# Mutating an antibody Fv against a bacterial dehydrogenase domain

A lysine on one helix of the target stands out in this site, surrounded by the starting antibody's light-chain loops. The target is a bacterial D-isomer specific 2-hydroxyacid dehydrogenase catalytic domain-containing protein. All structures and outcomes here are predictions, and real binding may differ.

Target sequence: MELYFADAIGPDYVEVLESQGHRCVVATTGTKKDLSQHLATAEVLIVRSTSVTREMIEAAPQLGLIVRAGAGTDTIDVDAASEYGIYVATCQAKTLWLLPS

Starting Fv: VH: EVQLQESGPSLVKPSQTLSLTCSVTGDSITSDIWSWIRKFPGNKLEYMGYINYSGSTYYHPSLKSRISITRDTSKNQYYLQLNSVTTEDTATYYCARQDFDYWGQGTSVTVSS VL: DIVLTQSPATLSVTPGDSVSLSCRASQSLDNYLHWYQQKSHESPRLLIKYAKLRASGIPSRFSGSGSGTDFTLSINSVETEDFGMYFCQQSYDLPLTFGGGTKLEIK

Here is the predicted structure of the unmutated complex.
Amino acid sequence: MELYFADAIGPDYVEVLESQGHRCVVATTGTKKDLSQHLATAEVLIVRSTSVTREMIEAAPQLGLIVRAGAGTDTIDVDAASEYGIYVATCQAKTLWLLPS
Amino acid sequence: EVQLQESGPSLVKPSQTLSLTCSVTGDSITSDIWSWIRKFPGNKLEYMGYINYSGSTYYHPSLKSRISITRDTSKNQYYLQLNSVTTEDTATYYCARQDFDYWGQGTSVTVSS
Amino acid sequence: DIVLTQSPATLSVTPGDSVSLSCRASQSLDNYLHWYQQKSHESPRLLIKYAKLRASGIPSRFSGSGSGTDFTLSINSVETEDFGMYFCQQSYDLPLTFGGGTKLEIK
């Protein structure tokens, strides 16, 4: 799967997911330009503190899953995610390597 | 909760190097992007640059020849060096996390003979 | 660099008044514009992200609007603790830039 980390979660989790055959891209700045290049092909969006807006969801035609490394979904436009058929999940960072392949 | 604290000298002479430390608690500096921002007299804010989770850096083009941002992951600290300072570098210096949701308290630095 | 122009430079009001602060960008930011409050001798405090989203713990009297190049921070019924500096900041492109600020002061 192609995973885009809008926030850095930790290099250990990226290394594990890549060893499972996933392609991980980690944001360097979180700017619109950085984000636009990566959202277009992302199948999974992983966030911790970054808000997920309707505009981001509209820019991600391949996106099927948004995962927040934290409690709750208050930073995610869940109405927009529902409109585009995108699942929204939360987890503690320690469980990120359990994502389906 | 994340906390940031700046430390370093409050007075630096012209032509010297300004060195500041940001001590971070409540988060690992390898898990995010960490920035330096300064506020000049007259309330102008300037983004100086960052160091990211992999240790890669970005520097504001106007500072590129004089600035260095480094880190020590074992101390959970990151650092600012600004070489060849002038009185125009007099400012309050802040460290902050990427989203600017957490800031240090700021440290006032005066450049004067 | 993307230039952010805030107006007015100073806004003098009585508690209970409602106010609007302007931020204009030198190019479209879409919604990559954020608002901060800074009181004397304090660090900046994030108020609004992505033009319209209140940050955690921010009172509902603060609201943001706009997109593209023209953005507004509104404070409905100003309280005494609201006096201070207000800055906009863009995250569309590097270097990240701030507006020159608006000082909200008691009349």

HC and LC mark the antibody's heavy- and light-chain residues, numbered sequentially along each chain; unmarked residues are the target's. Each step mutates the reference, the best design so far.

## Step 1: LC aspartate 93 to glycine

LC Asp93 lies against target Lys33 and forms a salt bridge with it. With glycine, predicted association is disfavored relative to the reference. No reliable pose emerges, but losing the charge pair and loosening the loop are plausible causes.

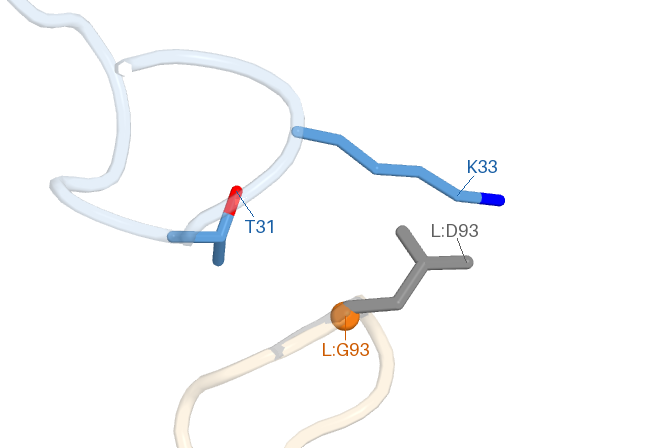
LC aspartate 93 (gray) to glycine (orange), overlaid on the earlier pose, with target Thr31 and Lys33 in blue. Only one of the repeated predictions is pictured each time, with dashes for its possible hydrogen bonds; only those that persist from model to model count as bonds in the text.

## Step 2: LC tyrosine 50 to histidine

LC Tyr50 rests on Ser51 and Thr53. By the model's reckoning, the variant binds as well as the reference, which stays. Histidine makes no lasting contact and neighboring hydrogen bonds to Ser51 and Glu55 vanish, so these contacts seem dispensable here.

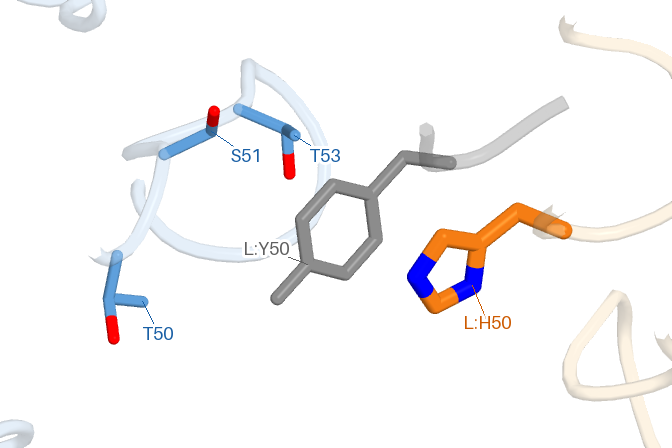
LC tyrosine 50 to histidine, beside target Thr50, Ser51 and Thr53.

## Step 3: LC tyrosine 32 to arginine

LC Tyr32 leans on the helical Lys32 and Leu35. Arginine is predicted to make the Fv a less potent binder. Its pose is uncertain, though a positive charge would probably repel Lys32.

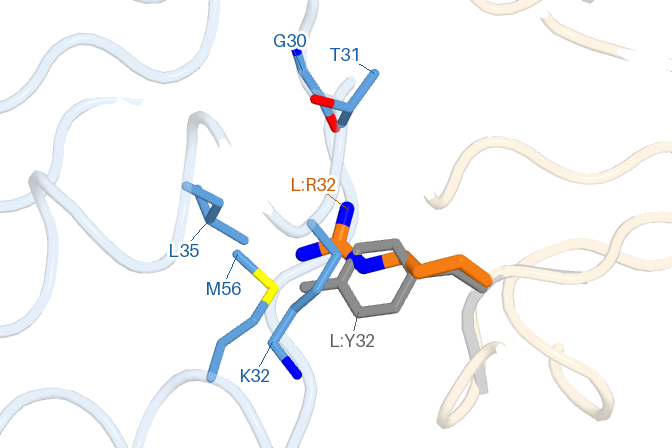
LC tyrosine 32 to arginine, overlaid on the earlier pose near target Lys32, Leu35 and Met56.

## Step 4: HC aspartate 27 to arginine

HC Asp27 forms a salt bridge with Arg48. With the charge reversed, modelled binding stays level, and the reference is unchanged. The arginines now sit close together, but HC Asp99 pairs with Arg48, perhaps compensating.

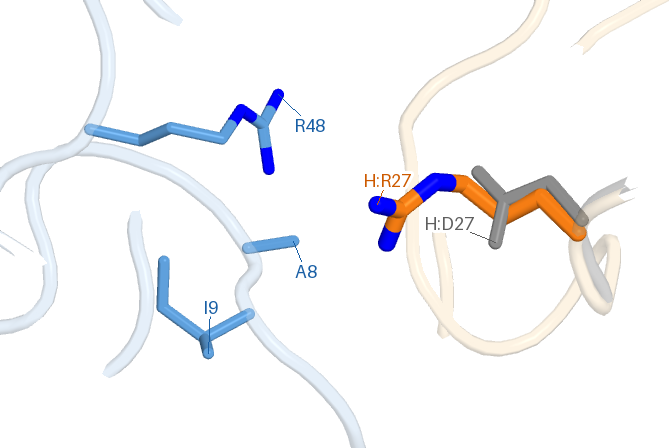
HC aspartate 27 to arginine near target Arg48, with the old binder overlaid on the new pose.

## Step 5: HC serine 31 to threonine and LC asparagine 31 to histidine

HC Ser31 grazes Ala8, Ile9, Gly10 and Arg48, while LC Asn31 hydrogen-bonds to Glu55. The double mutant's computed association is favored, and it becomes the reference.

HC Thr31 hydrogen-bonds to Arg48. LC His31 hydrogen-bonds to Thr53 and lies against it and Glu55. LC Tyr32 and LC Tyr50 reach Met56, while LC Asp30 loses its salt bridge to Lys32. Broader packing may explain the gain, though this step cannot separate the mutations.

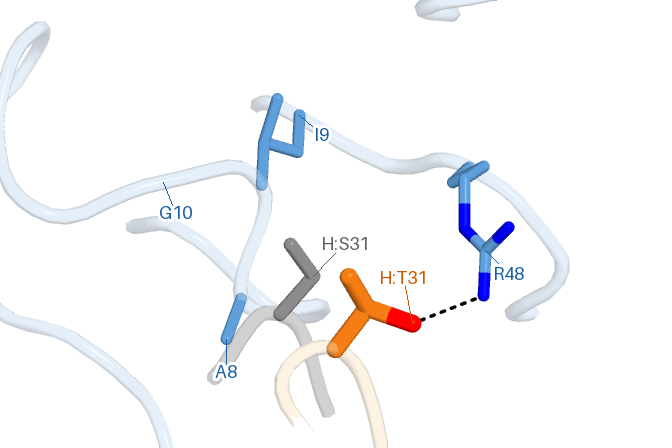
HC serine 31 to threonine, with target Ala8, Ile9, Gly10 and Arg48.

## Step 6: HC tyrosine 53 to histidine

HC Tyr53 touches Ala8, Val26 and Ala27 and hydrogen-bonds to the Ala27 backbone. The model rates the variant a stronger binder, and it is carried forward. Histidine keeps that bond and the contacts with Ala8 and Val26, while HC Thr31 settles against Ala8. The smaller ring may allow a closer fit.

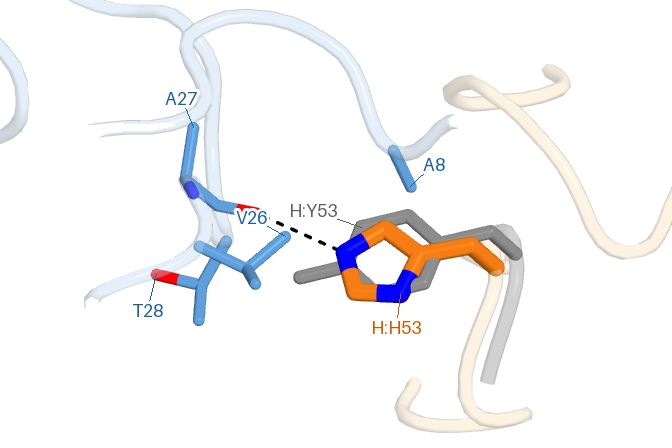
HC tyrosine 53 to histidine, with target Ala8, Val26 and Ala27.

## Step 7: LC histidine 31 to asparagine

LC His31 contacts Thr53 and Glu55. Reverting it is expected to make binding less potent. Asparagine recovers the hydrogen bond to Glu55 but leaves Thr53, and LC Tyr32 slips off Met56. This suggests histidine contributed in step 5.

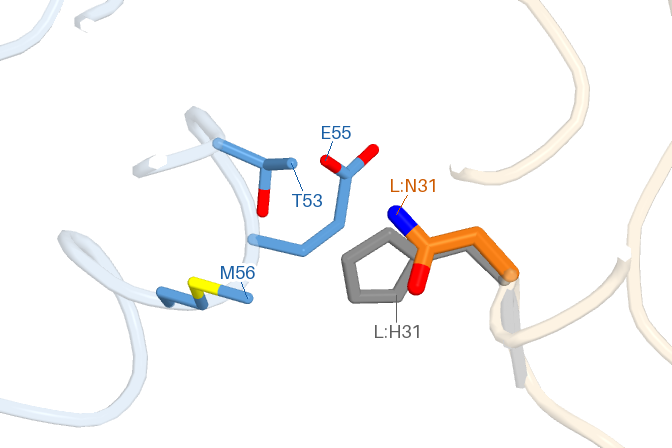
LC histidine 31 to asparagine, with target Thr53, Glu55 and Met56.

## Step 8: LC leucine 94 to phenylalanine

LC Leu94 sits against Thr29 and Thr31 in a target loop. Given phenylalanine, predicted binding drops sharply. There is no dependable pose; the ring may be too bulky for this spot.

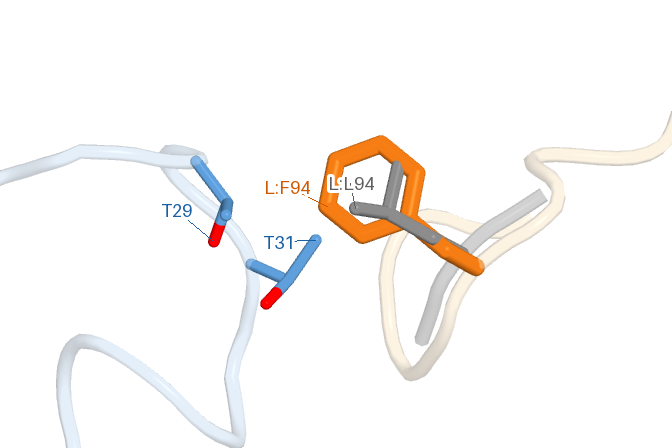
LC leucine 94 to phenylalanine, overlaid on the earlier pose beside target Thr29 and Thr31.

## Step 9: HC aspartate 32 to tyrosine and LC tyrosine 50 to histidine

HC Asp32 pairs with Arg48 but lies near the like-charged Asp7. LC Tyr50 covers Ser51, Thr53 and Met56. With both mutations, modelled association is strongly disfavored, and the pose is unresolved. The LC mutation was neutral in an earlier background, so crowding by the new tyrosine is a possible but unproven cause.

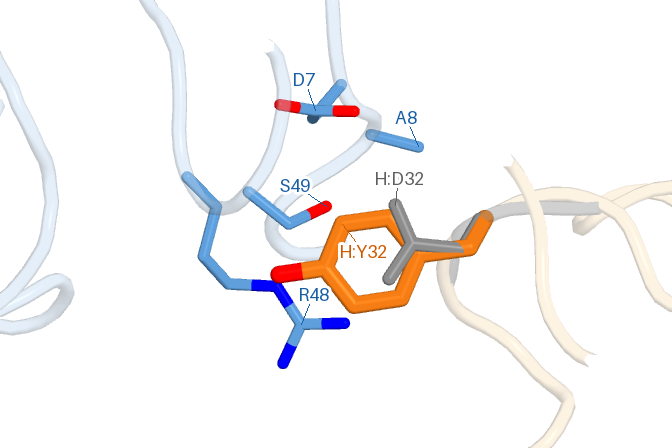
HC aspartate 32 to tyrosine, overlaid on the earlier pose near target Asp7 and Arg48.

## Step 10: LC tyrosine 32 to isoleucine

LC Tyr32 now touches Lys32, Leu35 and Met56. The model finds the variant about as good a binder as the reference, and it is not adopted. Isoleucine contacts only Lys32, suggesting the ring is not essential.

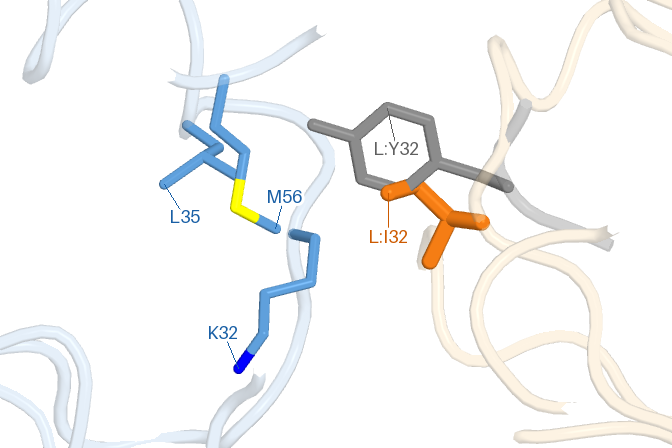
LC tyrosine 32 to isoleucine, with target Lys32, Leu35 and Met56.

## Step 11: HC tyrosine 50 to leucine and LC tyrosine 32 to phenylalanine

HC Tyr50 rests on Thr29 and hydrogen-bonds to the Thr28 backbone; LC Tyr32 touches Lys32, Leu35 and Met56. Together the mutations lower predicted binding potency. Leucine only brushes the threonines, and phenylalanine misses Met56. Since LC position 32 tolerated isoleucine, the lost HC contacts are the likelier cause, though neither mutation is tested alone.

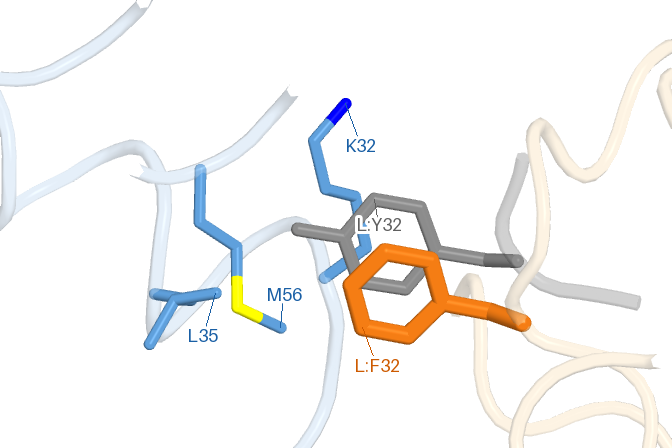
LC tyrosine 32 to phenylalanine, with target Lys32, Leu35 and Met56.

## Step 12: HC aspartate 32 to proline

HC Asp32 still bridges to Arg48 beside Asp7. With proline, computed binding falls steeply. No pose can be trusted, but proline restricts the backbone and lacks an amide hydrogen, which could distort this loop.

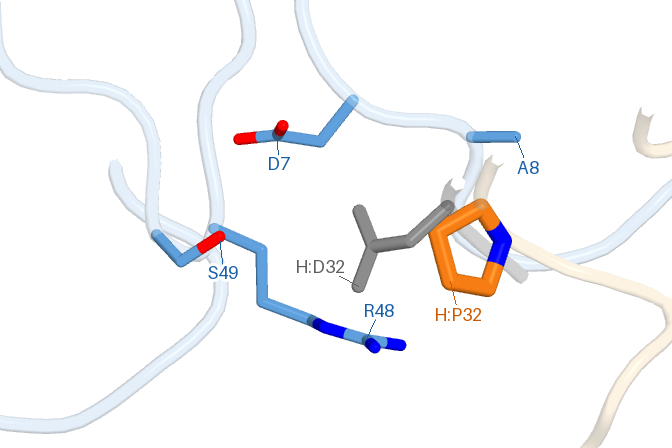
HC aspartate 32 to proline, with target Asp7, Ala8 and Arg48.

## Step 13: LC leucine 94 to glycine

This mutation removes the side chain lying against Thr29 and Thr31. Predicted association is heavily disfavored, with no settled pose. Alongside step 8, this suggests the spot needs a medium-sized nonpolar group.

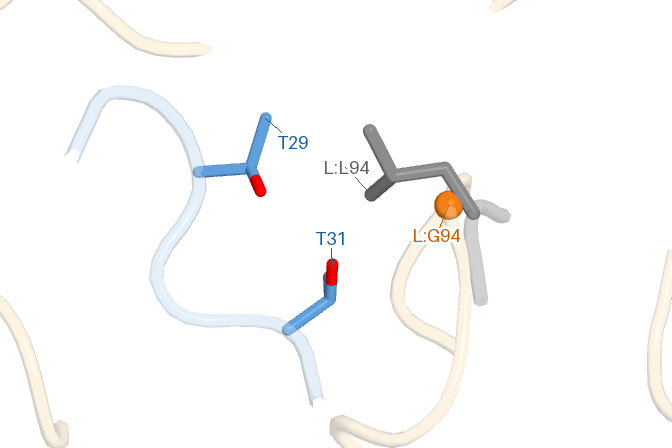
LC leucine 94 to glycine, with target Thr29 and Thr31.

## Step 14: HC aspartate 27 to alanine

HC Asp27 pairs with Arg48. By the model's estimate, the alanine variant matches the reference, which is retained. Alanine has no stable target contact. As in step 4, this salt bridge appears to add little.

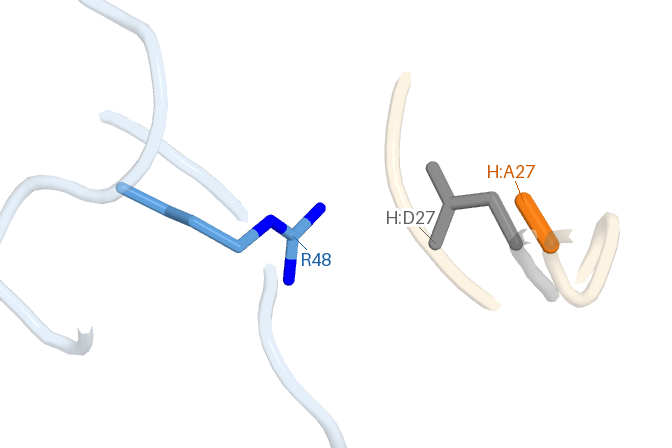
HC aspartate 27 to alanine, with target Arg48.

## Step 15: HC aspartate 32 to leucine

The charge on HC Asp32 faces both Arg48 and Asp7. Leucine is predicted to make the Fv a more potent binder and joins the reference.

It nestles against both residues, and its backbone hydrogen-bonds to that of Ala8. Packing and relief from repulsion by Asp7 apparently outweigh the lost salt bridge. Removing the charge cannot be enough, since proline and tyrosine also remove it; shape probably matters too.

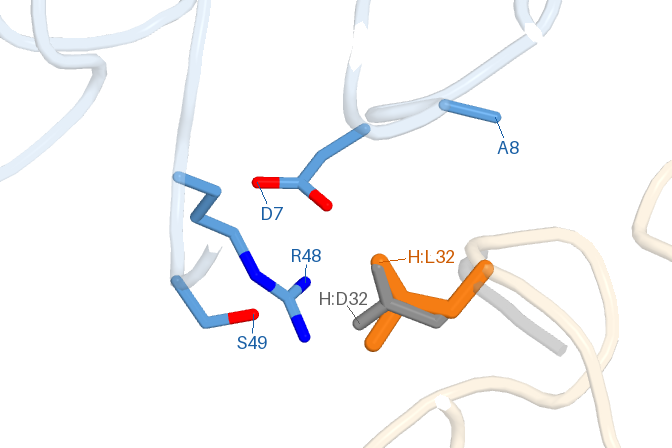
HC aspartate 32 to leucine, with target Asp7, Ala8 and Arg48.

## Step 16: LC serine 91 to aspartate

LC Ser91 meets Lys32 through a hydrogen bond between backbones. With aspartate, modelled association is favored, and the mutation is kept.

LC Asp91 retains that bond and adds packing and a salt bridge with Lys32. HC Asp99 also pairs with the lysine and LC Tyr50 leans on it, although LC Tyr92 loses its backbone bond there. Surrounding the positive charge with carboxylates likely drives the gain.

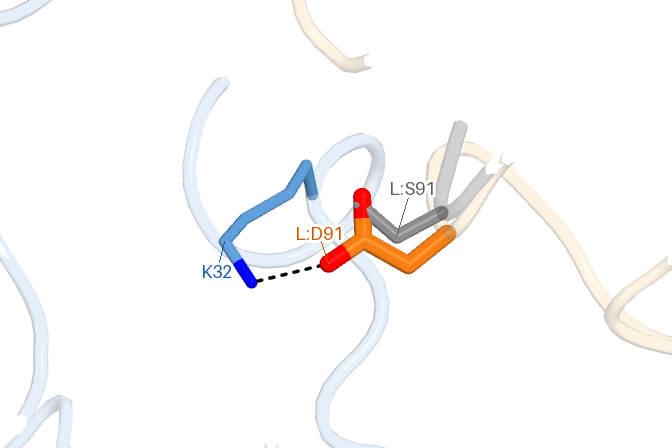
LC serine 91 to aspartate, with target Lys32.

## Step 17: HC isoleucine 33 to serine

HC Ile33 presses on Thr29. Given serine, expected binding drops. Serine holds no steady contact, and HC Gln98 loses a hydrogen bond to the Ala6 backbone. New bonds elsewhere, to Ser49 and Ser51, seem unable to replace the nonpolar cover on Thr29.

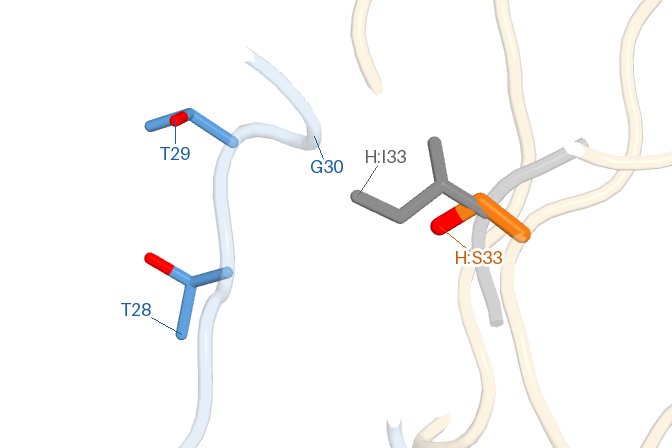
HC isoleucine 33 to serine, with target Thr28, Thr29 and Gly30.

## The resulting design and what the target wants

The best design comes from step 16 and is predicted to bind far better than the start, with a confidently modelled interface. It carries HC Thr31, HC Leu32, HC His53, LC His31 and LC Asp91.

Final Fv: VH: EVQLQESGPSLVKPSQTLSLTCSVTGDSITTLIWSWIRKFPGNKLEYMGYINHSGSTYYHPSLKSRISITRDTSKNQYYLQLNSVTTEDTATYYCARQDFDYWGQGTSVTVSS VL: DIVLTQSPATLSVTPGDSVSLSCRASQSLDHYLHWYQQKSHESPRLLIKYAKLRASGIPSRFSGSGSGTDFTLSINSVETEDFGMYFCQQDYDLPLTFGGGTKLEIK

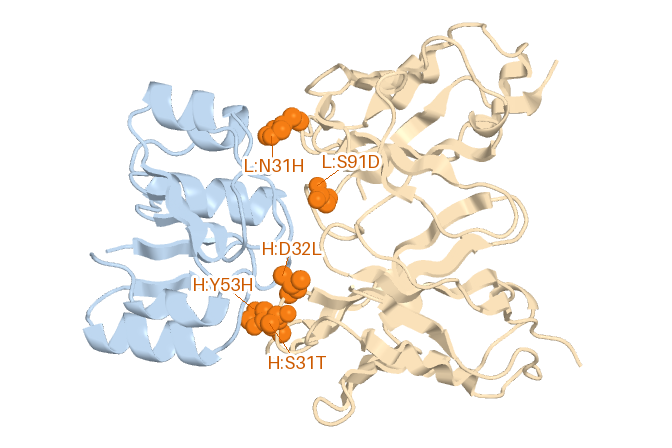
The final complex, with the target pale blue, the binder pale orange and mutated side chains as orange spheres.

The predictions favor acidic side chains at LC positions 91 and 93, facing target Lys32 and Lys33. Around Thr29 and Thr31 they favor fitted nonpolar packing from LC Leu94 and HC Ile33, probably helped by HC Tyr50. Beside Asp7 and Arg48, leucine is preferred to aspartate at HC position 32. Histidines at HC position 53 and LC position 31 combine packing with hydrogen bonds to Ala27 and Thr53, respectively.

HC position 27 appears tolerant, and LC position 32 accepts isoleucine. The predictions argue against arginine beside Lys32, proline at HC position 32, serine at HC position 33, glycine at LC position 93, and either glycine or a bulky ring at LC position 94.